Antibody Fv mutations against a Phytoplasma biotin/lipoyl-containing protein

The target is a biotin/lipoyl-containing protein from Phytoplasma: MVELRFTDIGEGVNEGEITRIFYTEGKEVNEGVDLIEVETDKATVPISSPITGKIIKIFVKEGDKVEVGDLLLTIE

The starting Fv, with heavy (H:) and light (L:) chains each numbered sequentially, is: VH: QVQLVESGGGVVQPGRSLRLSCAASGFTFSDHRMHWIRQSPGKGLEWVAIILFRTNREYYADSVKGRFTISRDNSKNTLYLQMNSLRAEDTAVYYCAKNAQTIFGSYVRMDVWGQGTTVTVSS VL: DIQMTQSPSTLSTSVGDRVTITCRASQSINSYLAWYQQKPGKAPKLLIYKASTLQSGVPSRFSGSGSGTEFTLTISSLQPDDFATYYCQQLSSGYTFGQGTKLEIK

Predicted complex (target, then binder):
């Protein structure tokens, strides 16, 4: 099981807001597809799947505020 | 200019093995995901396998899992497909394809294809 | 598996015509759809990726639209070089191709 967390995008960003979640629990996705879009004070950035697998659980909703390190979803 | 050249196709009997090669040039081979795709009159275009470049993870179509192995040799700029336990339904033209890179990361799109090599599995 | 269905299977058309080809997915693929052109004896050539983004070097008469389950490829004014077979491909889960649409000279 792979955990997808909000990570530092290389610009000193500490927090963001979930603007879109592109898939639902139970969907199988290819590595590299965008799963979540996060808006920060620097940019709106997609967070892509690191593996080909099934989305097991999504821990956030559109509109949620998140900080670096927060768990967004799990893929298996 | 980016170029992919497949080789190793031929006529083989069912149950036998064959190894395909894909020679790459004109780009930094080690930085790209690579695919195999096949095309037959009966099934059209069918994706076969992908190999990633950072993790070396391999993913396969269900129709070939356990029989085919994708691999790469970055020192030779070469992609391989080992095909074992071949069946009549594996008869196809086999293409390799390069995955494009994007400014902001990898995105799966098969932007350059080779010309193909023909595999025929028949008695 | 996600199934991709193209229509029509064959289209007879003339130079200068506006051509529209459709592709339907059995479940949502968001915008993870590509279009390819293939001429006899040649490998497929990527035209459009992410549903609507034109690949570098592809003429602007080609365009793509759609999201979710329904997608279109449009050729605004058909040229002689455009007679070929066209394929869609989903890249959301697996890498499934449509069955193809052959454009023929009327």
């Amino acid at each position: 099981m792979v955990e997808l967390r909000f990570t530092d995008i290389g610009e000193g960003v500490n927090e963001g807001e979930i603007t879109r979640i592109f898939y639902t629990e139970g969907k199988e996705v290819n590595e590299g597809v965008d799963l979540i879009e996060v808006e920060t004070d620097k940019a709106t950035v997609p967070i892509s799947s690191p593996i080909t697998g099934k989305i097991i659980k999504i821990f956030v909703k559109e509109g949620d505020k998140v900080e670096v390190g927060d768990l967004l979803l799990t893929i298996e | 200019q980016v170029q992919l050249v497949e080789s190793g196709g031929g006529v083989v009997q069912p149950g036998r093995s064959l190894r395909l090669s894909c020679a790459a040039s004109g780009f930094t081979f080690s930085d790209h995901r690579m695919h195999w795709i096949r095309q037959s009159p009966g099934k059209g275009l069918e994706w076969v396998a992908i190999i990633l470049f950072r993790t070396n993870r391999e993913y396969y179509a269900d129709s070939v899992k356990g029989r085919f192995t994708i691999s790469r040799d970055n020192s030779k700029n070469t992609l391989y497909l080992q095909m074992n336990s071949l069946r009549a339904e594996d008869t196809a033209v086999y293409y390799c394809a390069k995955n494009a890179q994007t400014i902001f990361g990898s995105y799966v799109r098969m932007d350059v294809w080779g010309q193909g090599t023909t595999v025929t599995v028949s008695s | 598996d996600i199934q991709m269905t193209q229509s029509p299977s064959t289209l007879s058309t003339s130079v200068g015509d506006r051509v529209t080809i459709t592709c339907r997915a059995s479940q949502s693929i968001n915008s993870y759809l590509a279009w390819y052109q293939q001429k006899p004896g040649k490998a497929p050539k990527l035209l459009i990726y992410k549903a609507s983004t034109l690949q570098s070097g592809v003429p602007s008469r080609f365009s793509g639209s759609g999201s979710g389950t329904e997608f279109t490829l449009t050729i605004s004014s058909l040229q002689p070089d455009d007679f070929a077979t066209y394929y869609c491909q989903q890249l959301s889960s697996g890498y499934t191709f449509g069955q193809g649409t052959k454009l023929e000279i009327k």

All structures and binding effects described here are computed, and however plausible they seem, none has been measured.

The first mutant is H:N99D/L:S92F. H:Asn99, in CDR-H3, has no stable contact with the target, while L:Ser92, in CDR-L3, hydrogen-bonds to target Tyr23 and shares a backbone hydrogen bond with target Asn30. The mutant is a better predicted binder than the starting Fv and becomes the parent. L:Phe92 keeps the backbone bond and lies against target Tyr23, Lys27, Val29 and Val33. Nearby, L:Asn30 loses a bond to the backbone of target Phe22, and L:Ser93 stops packing against target Glu28. Burial of the new ring probably outweighs these losses, though the effects of the two mutations are not separated.

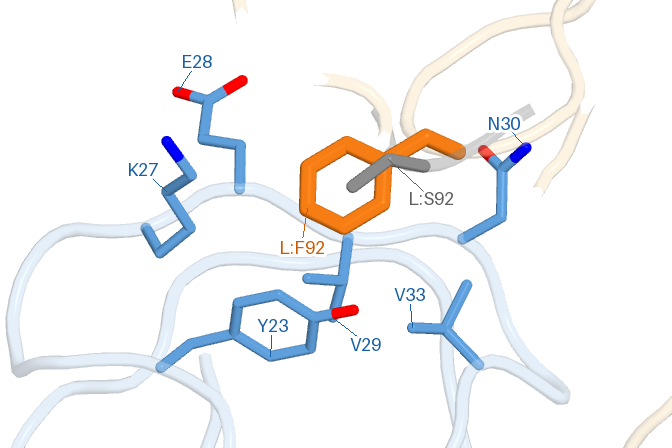
L:S92F beside target Tyr23, Lys27, Val29, Asn30 and Val33, with the old side chain in gray, the new one in orange and target residues in blue. The close-ups each come from a single predicted structure, whose polar contacts are dashed; a bond that most other predictions lack is treated as absent in the text.

H:L52R replaces a CDR-H2 leucine that rests against target Glu31. The mutation is predicted to weaken binding and is dropped. The arginine cannot be placed reliably in the modelled complex. Its charge would seem to suit a glutamate, but it may be too long for the site, or too close to H:Arg33 and H:Arg57.

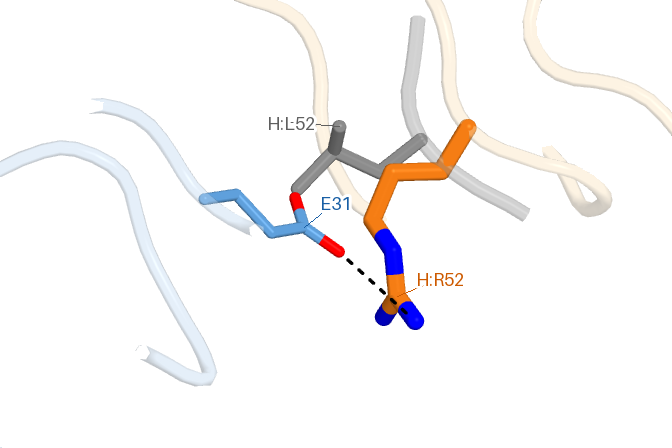
H:L52R shown with target Glu31.

In H:R33N/H:V108R, CDR-H1 gives up an arginine that packs against target Glu31 and forms a salt bridge with it, and CDR-H3 gives up a valine touching target Gly32. The pair is predicted to be beneficial, and both mutations are carried forward. H:Arg108 now supplies the salt bridge to Glu31, and H:Asn33 hydrogen-bonds to the same residue. The glutamate thus has polar partners from two loops, which may explain the gain, although neither mutation can be credited alone.

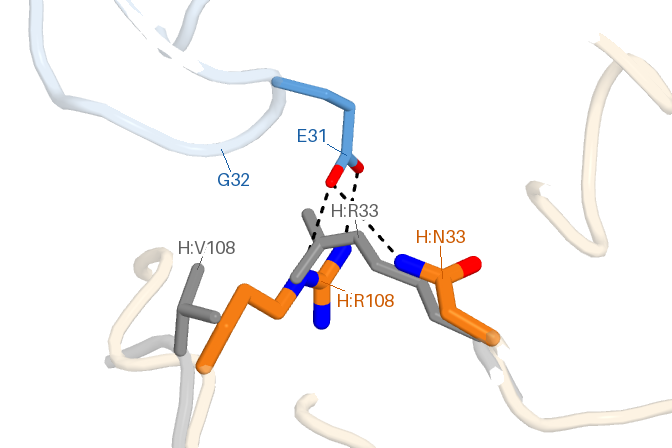
H:R33N/H:V108R shown with target Glu31 and Gly32.

L:F92G removes the ring that covers target Tyr23, Lys27, Val29 and Val33. This mutant is a much poorer predicted binder, so the parent stands. No dependable binding geometry emerges. Glycine leaves nothing to cover the largely nonpolar patch, and it may also loosen the stretch of CDR-L3 whose backbone holds target Asn30.

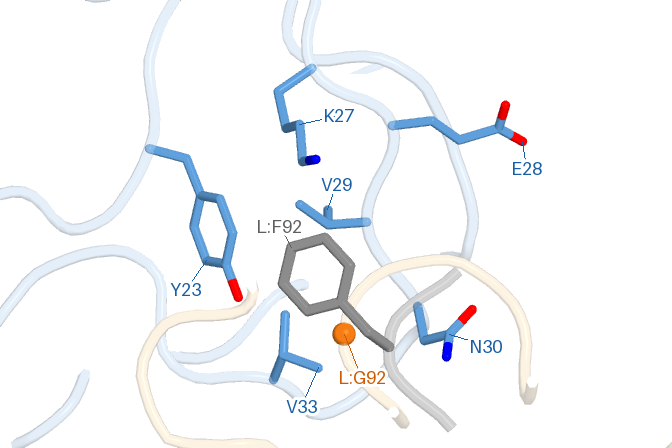
L:F92G among target Tyr23, Lys27, Val29, Asn30 and Val33.

L:Y95W changes a CDR-L3 tyrosine that lies against target Asn30. It is predicted to strengthen binding greatly, and the mutant becomes the parent. L:Trp95 still contacts Asn30 and also reaches target Thr52. The larger indole probably spans the space between these loop residues, burying surface that the tyrosine leaves open.

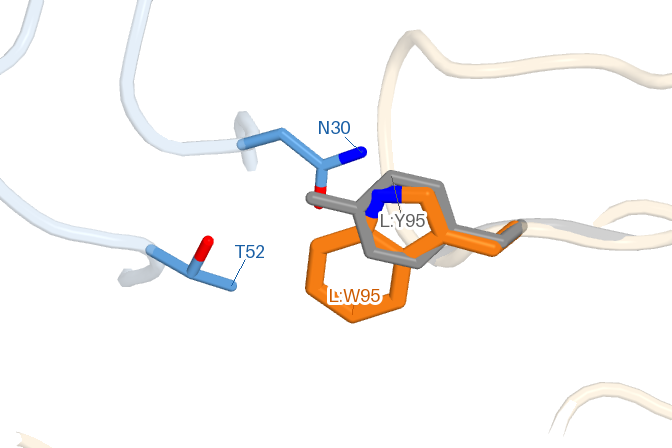
L:Y95W shown with target Asn30 and Thr52.

L:Y32F takes the hydroxyl off a CDR-L1 tyrosine that sits on target Val33 and hydrogen-bonds to the backbone of target Asp34. The change is predicted to be deleterious and is not kept. Phenylalanine preserves the Val33 contact but cannot make the hydrogen bond. Since the side chains are otherwise identical, that missing bond is the likely cost.

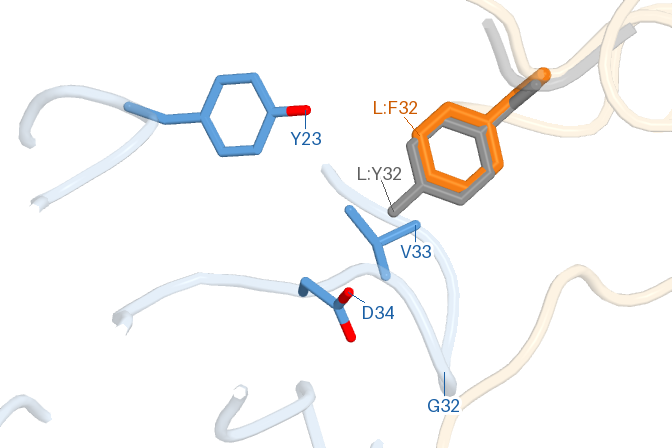
L:Y32F near target Tyr23, Gly32, Val33 and Asp34.

L:F92N puts a small amide in place of the phenylalanine on target Tyr23, Lys27, Val29 and Val33. Binding is predicted to weaken sharply, and L:Phe92 stays. The position of the asparagine is uncertain. Like glycine, it offers little nonpolar surface, which suggests that this site needs hydrophobic coverage more than it needs another hydrogen-bonding group.

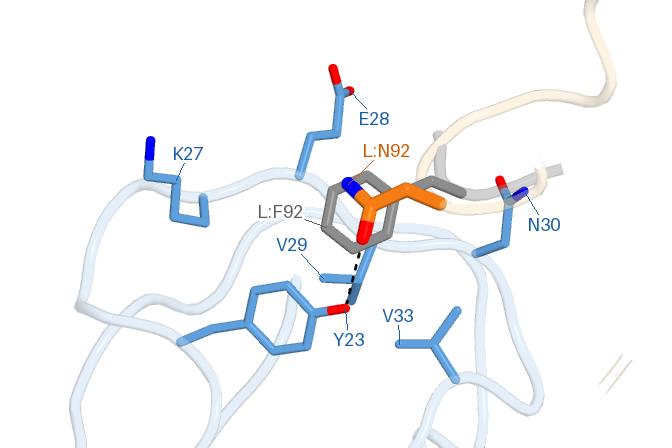
L:F92N among target Tyr23, Lys27, Val29, Asn30 and Val33.

L:F92M exchanges the same ring, on the same patch, for a flexible hydrophobic chain. The result is a far poorer predicted binder, and the parent is retained. L:Met92 keeps the backbone bond to target Asn30 and touches target Tyr23 and Val33, but misses Lys27 and Val29. Hydrophobicity alone appears insufficient: a flat, rigid ring probably covers the patch more fully and gives up less freedom in doing so.

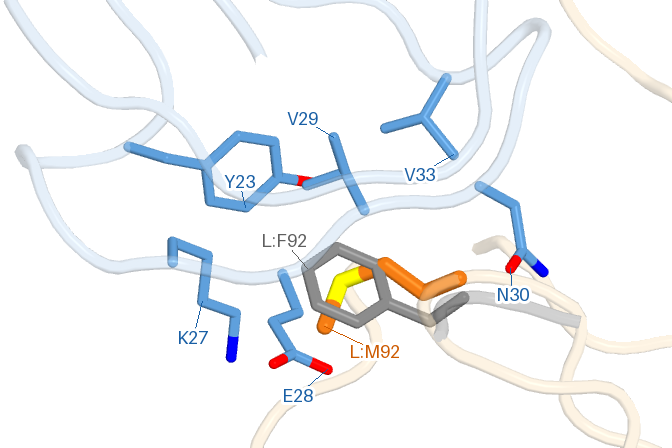
L:F92M among target Tyr23, Lys27, Val29, Asn30 and Val33.

L:G94L adds a side chain to a CDR-L3 glycine whose backbone hydrogen-bonds to target Asn30. The mutation is predicted to be roughly neutral and is not adopted. The backbone bond survives, the leucine finds no new partner, and L:Trp95 loses its contact with target Thr52. Position 94 seems to contribute through its main chain. That the Thr52 contact can go at so little cost also suggests it is not the whole explanation for the benefit of tryptophan.

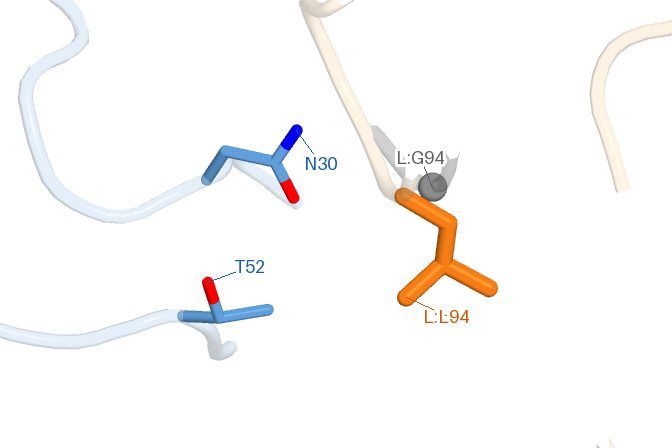
L:G94L shown with target Asn30 and Thr52.

H:R108Y/L:Y32F alters both the arginine paired with target Glu31 and the tyrosine that contacts target Val33 and the Asp34 backbone. The combination is predicted to be strongly deleterious and is discarded. H:Tyr108 leans on target Asn30 and bonds to the Glu31 backbone, while L:Phe32 keeps only Val33. The surroundings rearrange: H:Arg57 gains a salt bridge to Glu31 and a bond to the backbone of target Pro50, and H:Tyr59 bonds to Glu31, but H:Asn33 releases Glu31 and L:Trp95 leaves target Thr52. The new contacts evidently do not compensate. Because the penalty exceeds that of L:Y32F alone, replacing H:Arg108 probably adds to it.

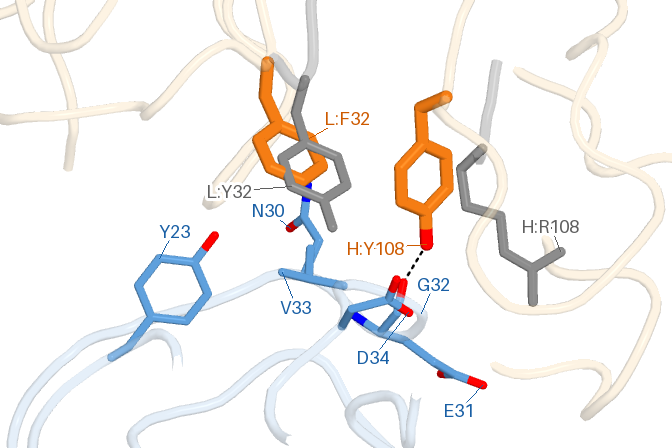
H:R108Y/L:Y32F shown with target Tyr23 and Asn30 through Asp34.

H:F104R/L:Y32F combines a change at H:Phe104, a CDR-H3 residue without a persistent target contact, with removal of the hydroxyl that bonds to target Asp34. This is a much poorer predicted binder than the parent, and neither mutation is kept. Neither new residue settles into a trustworthy position. The arginine may add to the cost already seen for L:Y32F, perhaps by disturbing CDR-H3, but the contacts do not show how.

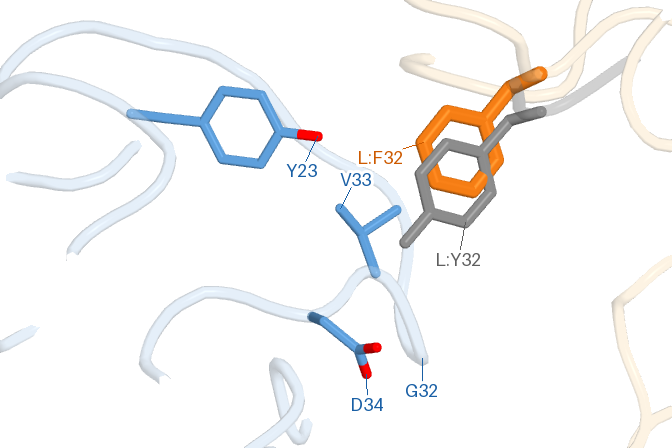
The L:Y32F mutation of this pair, near target Tyr23, Gly32, Val33 and Asp34.

L:N30S shortens a CDR-L1 asparagine that hydrogen-bonds to target Tyr23. Predicted binding is essentially unchanged, and the parent remains as it is. The serine only grazes Tyr23, so the bond made by the asparagine probably contributes little, as is common for polar contacts that compete with water.

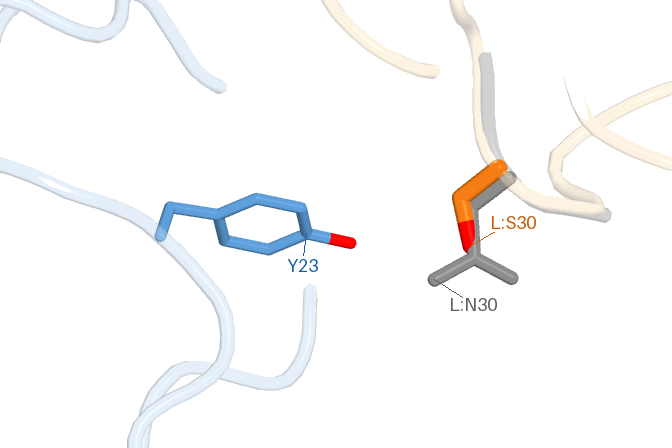
L:N30S shown with target Tyr23.

H:Y59R replaces a CDR-H2 tyrosine that lies against target Thr52 and hydrogen-bonds to its backbone. The mutation is predicted to weaken binding considerably and is set aside. The model gives no clear placement for the arginine. It can donate hydrogen bonds, but its flexible, charged chain probably cannot reproduce a ring that packs while holding a hydroxyl in position.

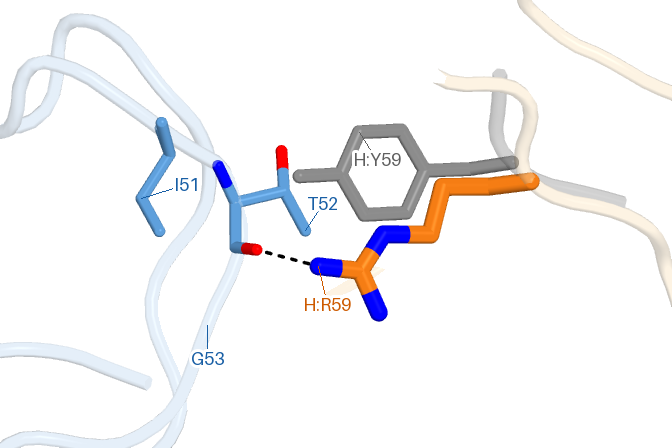
H:Y59R near target Ile51, Thr52 and Gly53.

H:F104I/L:F92W changes two phenylalanines: H:Phe104, which has no lasting contact with the target, and L:Phe92, which covers target Tyr23, Lys27, Val29 and Val33. Together the mutations are predicted to be highly deleterious, and both are dropped. The contacts of the new residues cannot be assigned with confidence. Tryptophan may be too bulky at position 92, but an effect of the isoleucine on CDR-H3 cannot be excluded.

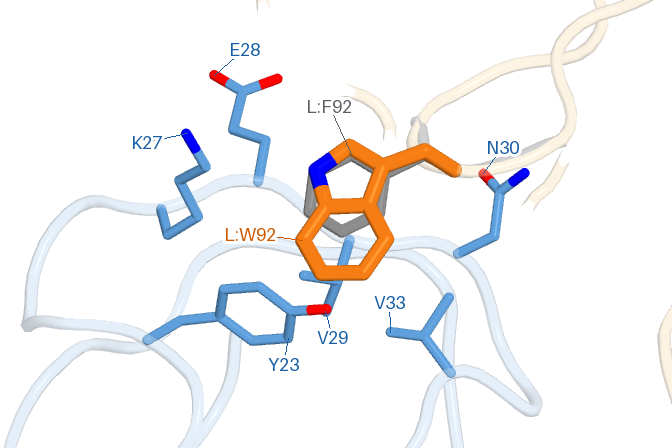
L:F92W laid onto the parent's pose, among target Tyr23, Lys27, Val29, Asn30 and Val33.

L:S93D/L:W95Y replaces a CDR-L3 serine bonded to the backbone of target Glu28, and returns the tryptophan on target Asn30 and Thr52 to tyrosine. The mutant is a far poorer predicted binder, leaving the parent in place. Its bound arrangement is poorly defined. Undoing the favorable L:Y95W could account for much of the loss. Aspartate might also be repelled by Glu28, but this pair does not isolate that effect.

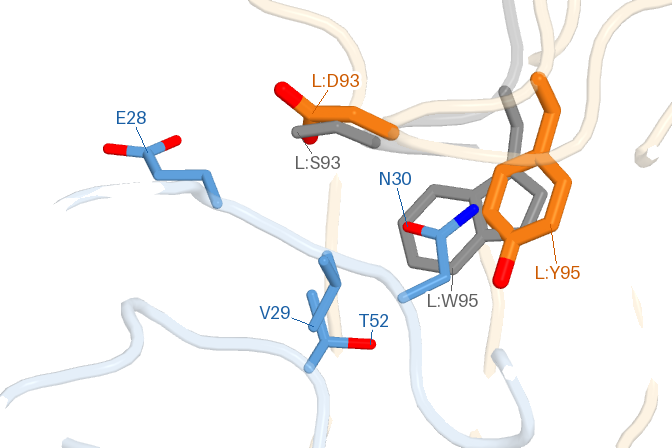
L:S93D/L:W95Y shown with target Glu28, Val29, Asn30 and Thr52.

L:N30D turns the CDR-L1 amide that hydrogen-bonds to target Tyr23 into a carboxylate of similar size. It is predicted to strengthen binding and is carried forward. L:Asp30 keeps the hydrogen bond and also packs against Tyr23. A charged acceptor probably holds the phenolic hydroxyl more firmly, which would fit with neutral asparagine and serine performing about equally here.

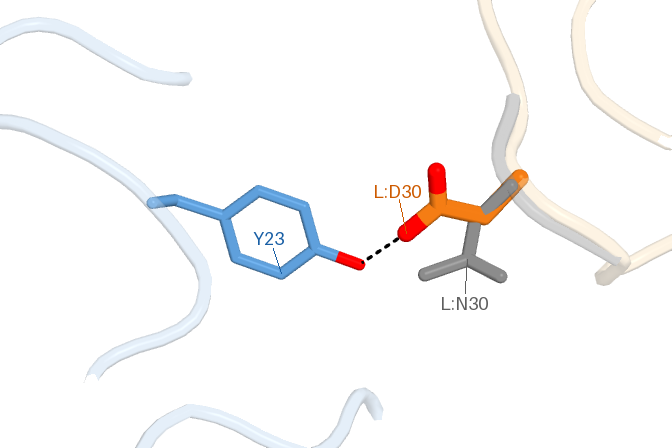
L:N30D shown with target Tyr23.

H:Y59N substitutes a short amide for the tyrosine that contacts target Thr52 and bonds to its backbone. A large weakening of binding is predicted, so H:Tyr59 is retained. No reliable geometry is found for the asparagine, which is probably too short to reach the backbone and has no ring to pack. Taken with H:Y59R, this suggests that hydrogen-bonding ability is not enough without the shape of tyrosine.

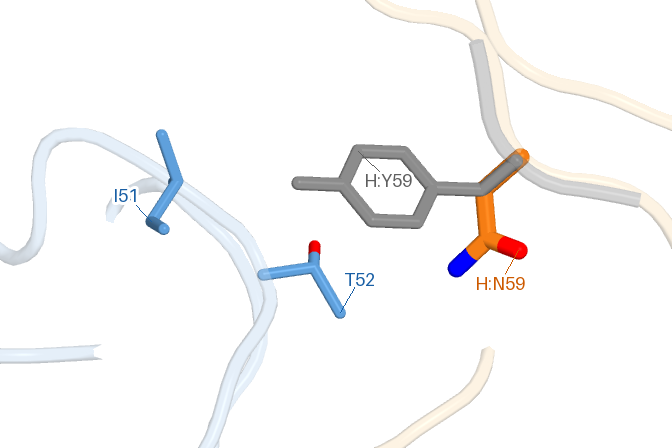
H:Y59N near target Ile51 and Thr52.

The best design overall is H:R33N/H:N99D/H:V108R/L:N30D/L:S92F/L:Y95W, a much better predicted binder than the starting Fv, with a confidently modelled interface. Its sequence is: VH: QVQLVESGGGVVQPGRSLRLSCAASGFTFSDHNMHWIRQSPGKGLEWVAIILFRTNREYYADSVKGRFTISRDNSKNTLYLQMNSLRAEDTAVYYCAKDAQTIFGSYRRMDVWGQGTTVTVSS VL: DIQMTQSPSTLSTSVGDRVTITCRASQSIDSYLAWYQQKPGKAPKLLIYKASTLQSGVPSRFSGSGSGTEFTLTISSLQPDDFATYYCQQLFSGWTFGQGTKLEIK

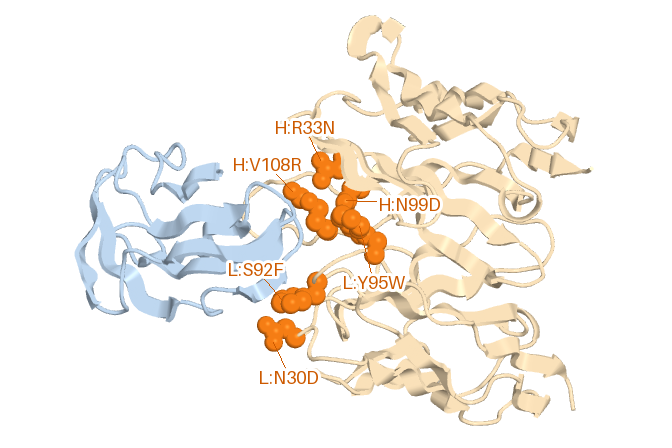
The whole final complex, with the target in pale blue, the Fv in pale orange and the side chains that differ from the start as orange spheres.

Against this target, the predictions favor an interface built on CDR-L3, where the backbones of L:Leu91, L:Phe92 and L:Gly94 hydrogen-bond to target Asn30 and aromatic side chains cover the neighboring surface. Light-chain position 92 does best with phenylalanine over target Tyr23, Lys27, Val29 and Val33, and position 95 with tryptophan against target Asn30 and Thr52. Tyrosine is preferred at L:32 and H:59, where it combines packing with a hydrogen bond to the target backbone, at Asp34 and Thr52 respectively.

Charge is favored in specific places. Target Glu31 is best served by H:Arg108 together with H:Asn33, with H:Leu52 alongside, and target Tyr23 by the carboxylate of L:Asp30. H:Asp99 is carried along without evidence of a contribution of its own.

The predictions argue against small, polar or flexible residues at L:92, removal of the L:Tyr32 hydroxyl, arginine or asparagine at H:59, and arginine at H:52 despite the nearby glutamate. Tryptophan at L:92, aspartate at L:93, tyrosine at H:108 and replacements of H:Phe104 occur only in unfavorable pairs, so the case against each is less certain. Leucine at L:94 and serine at L:30 are tolerated but bring no predicted gain.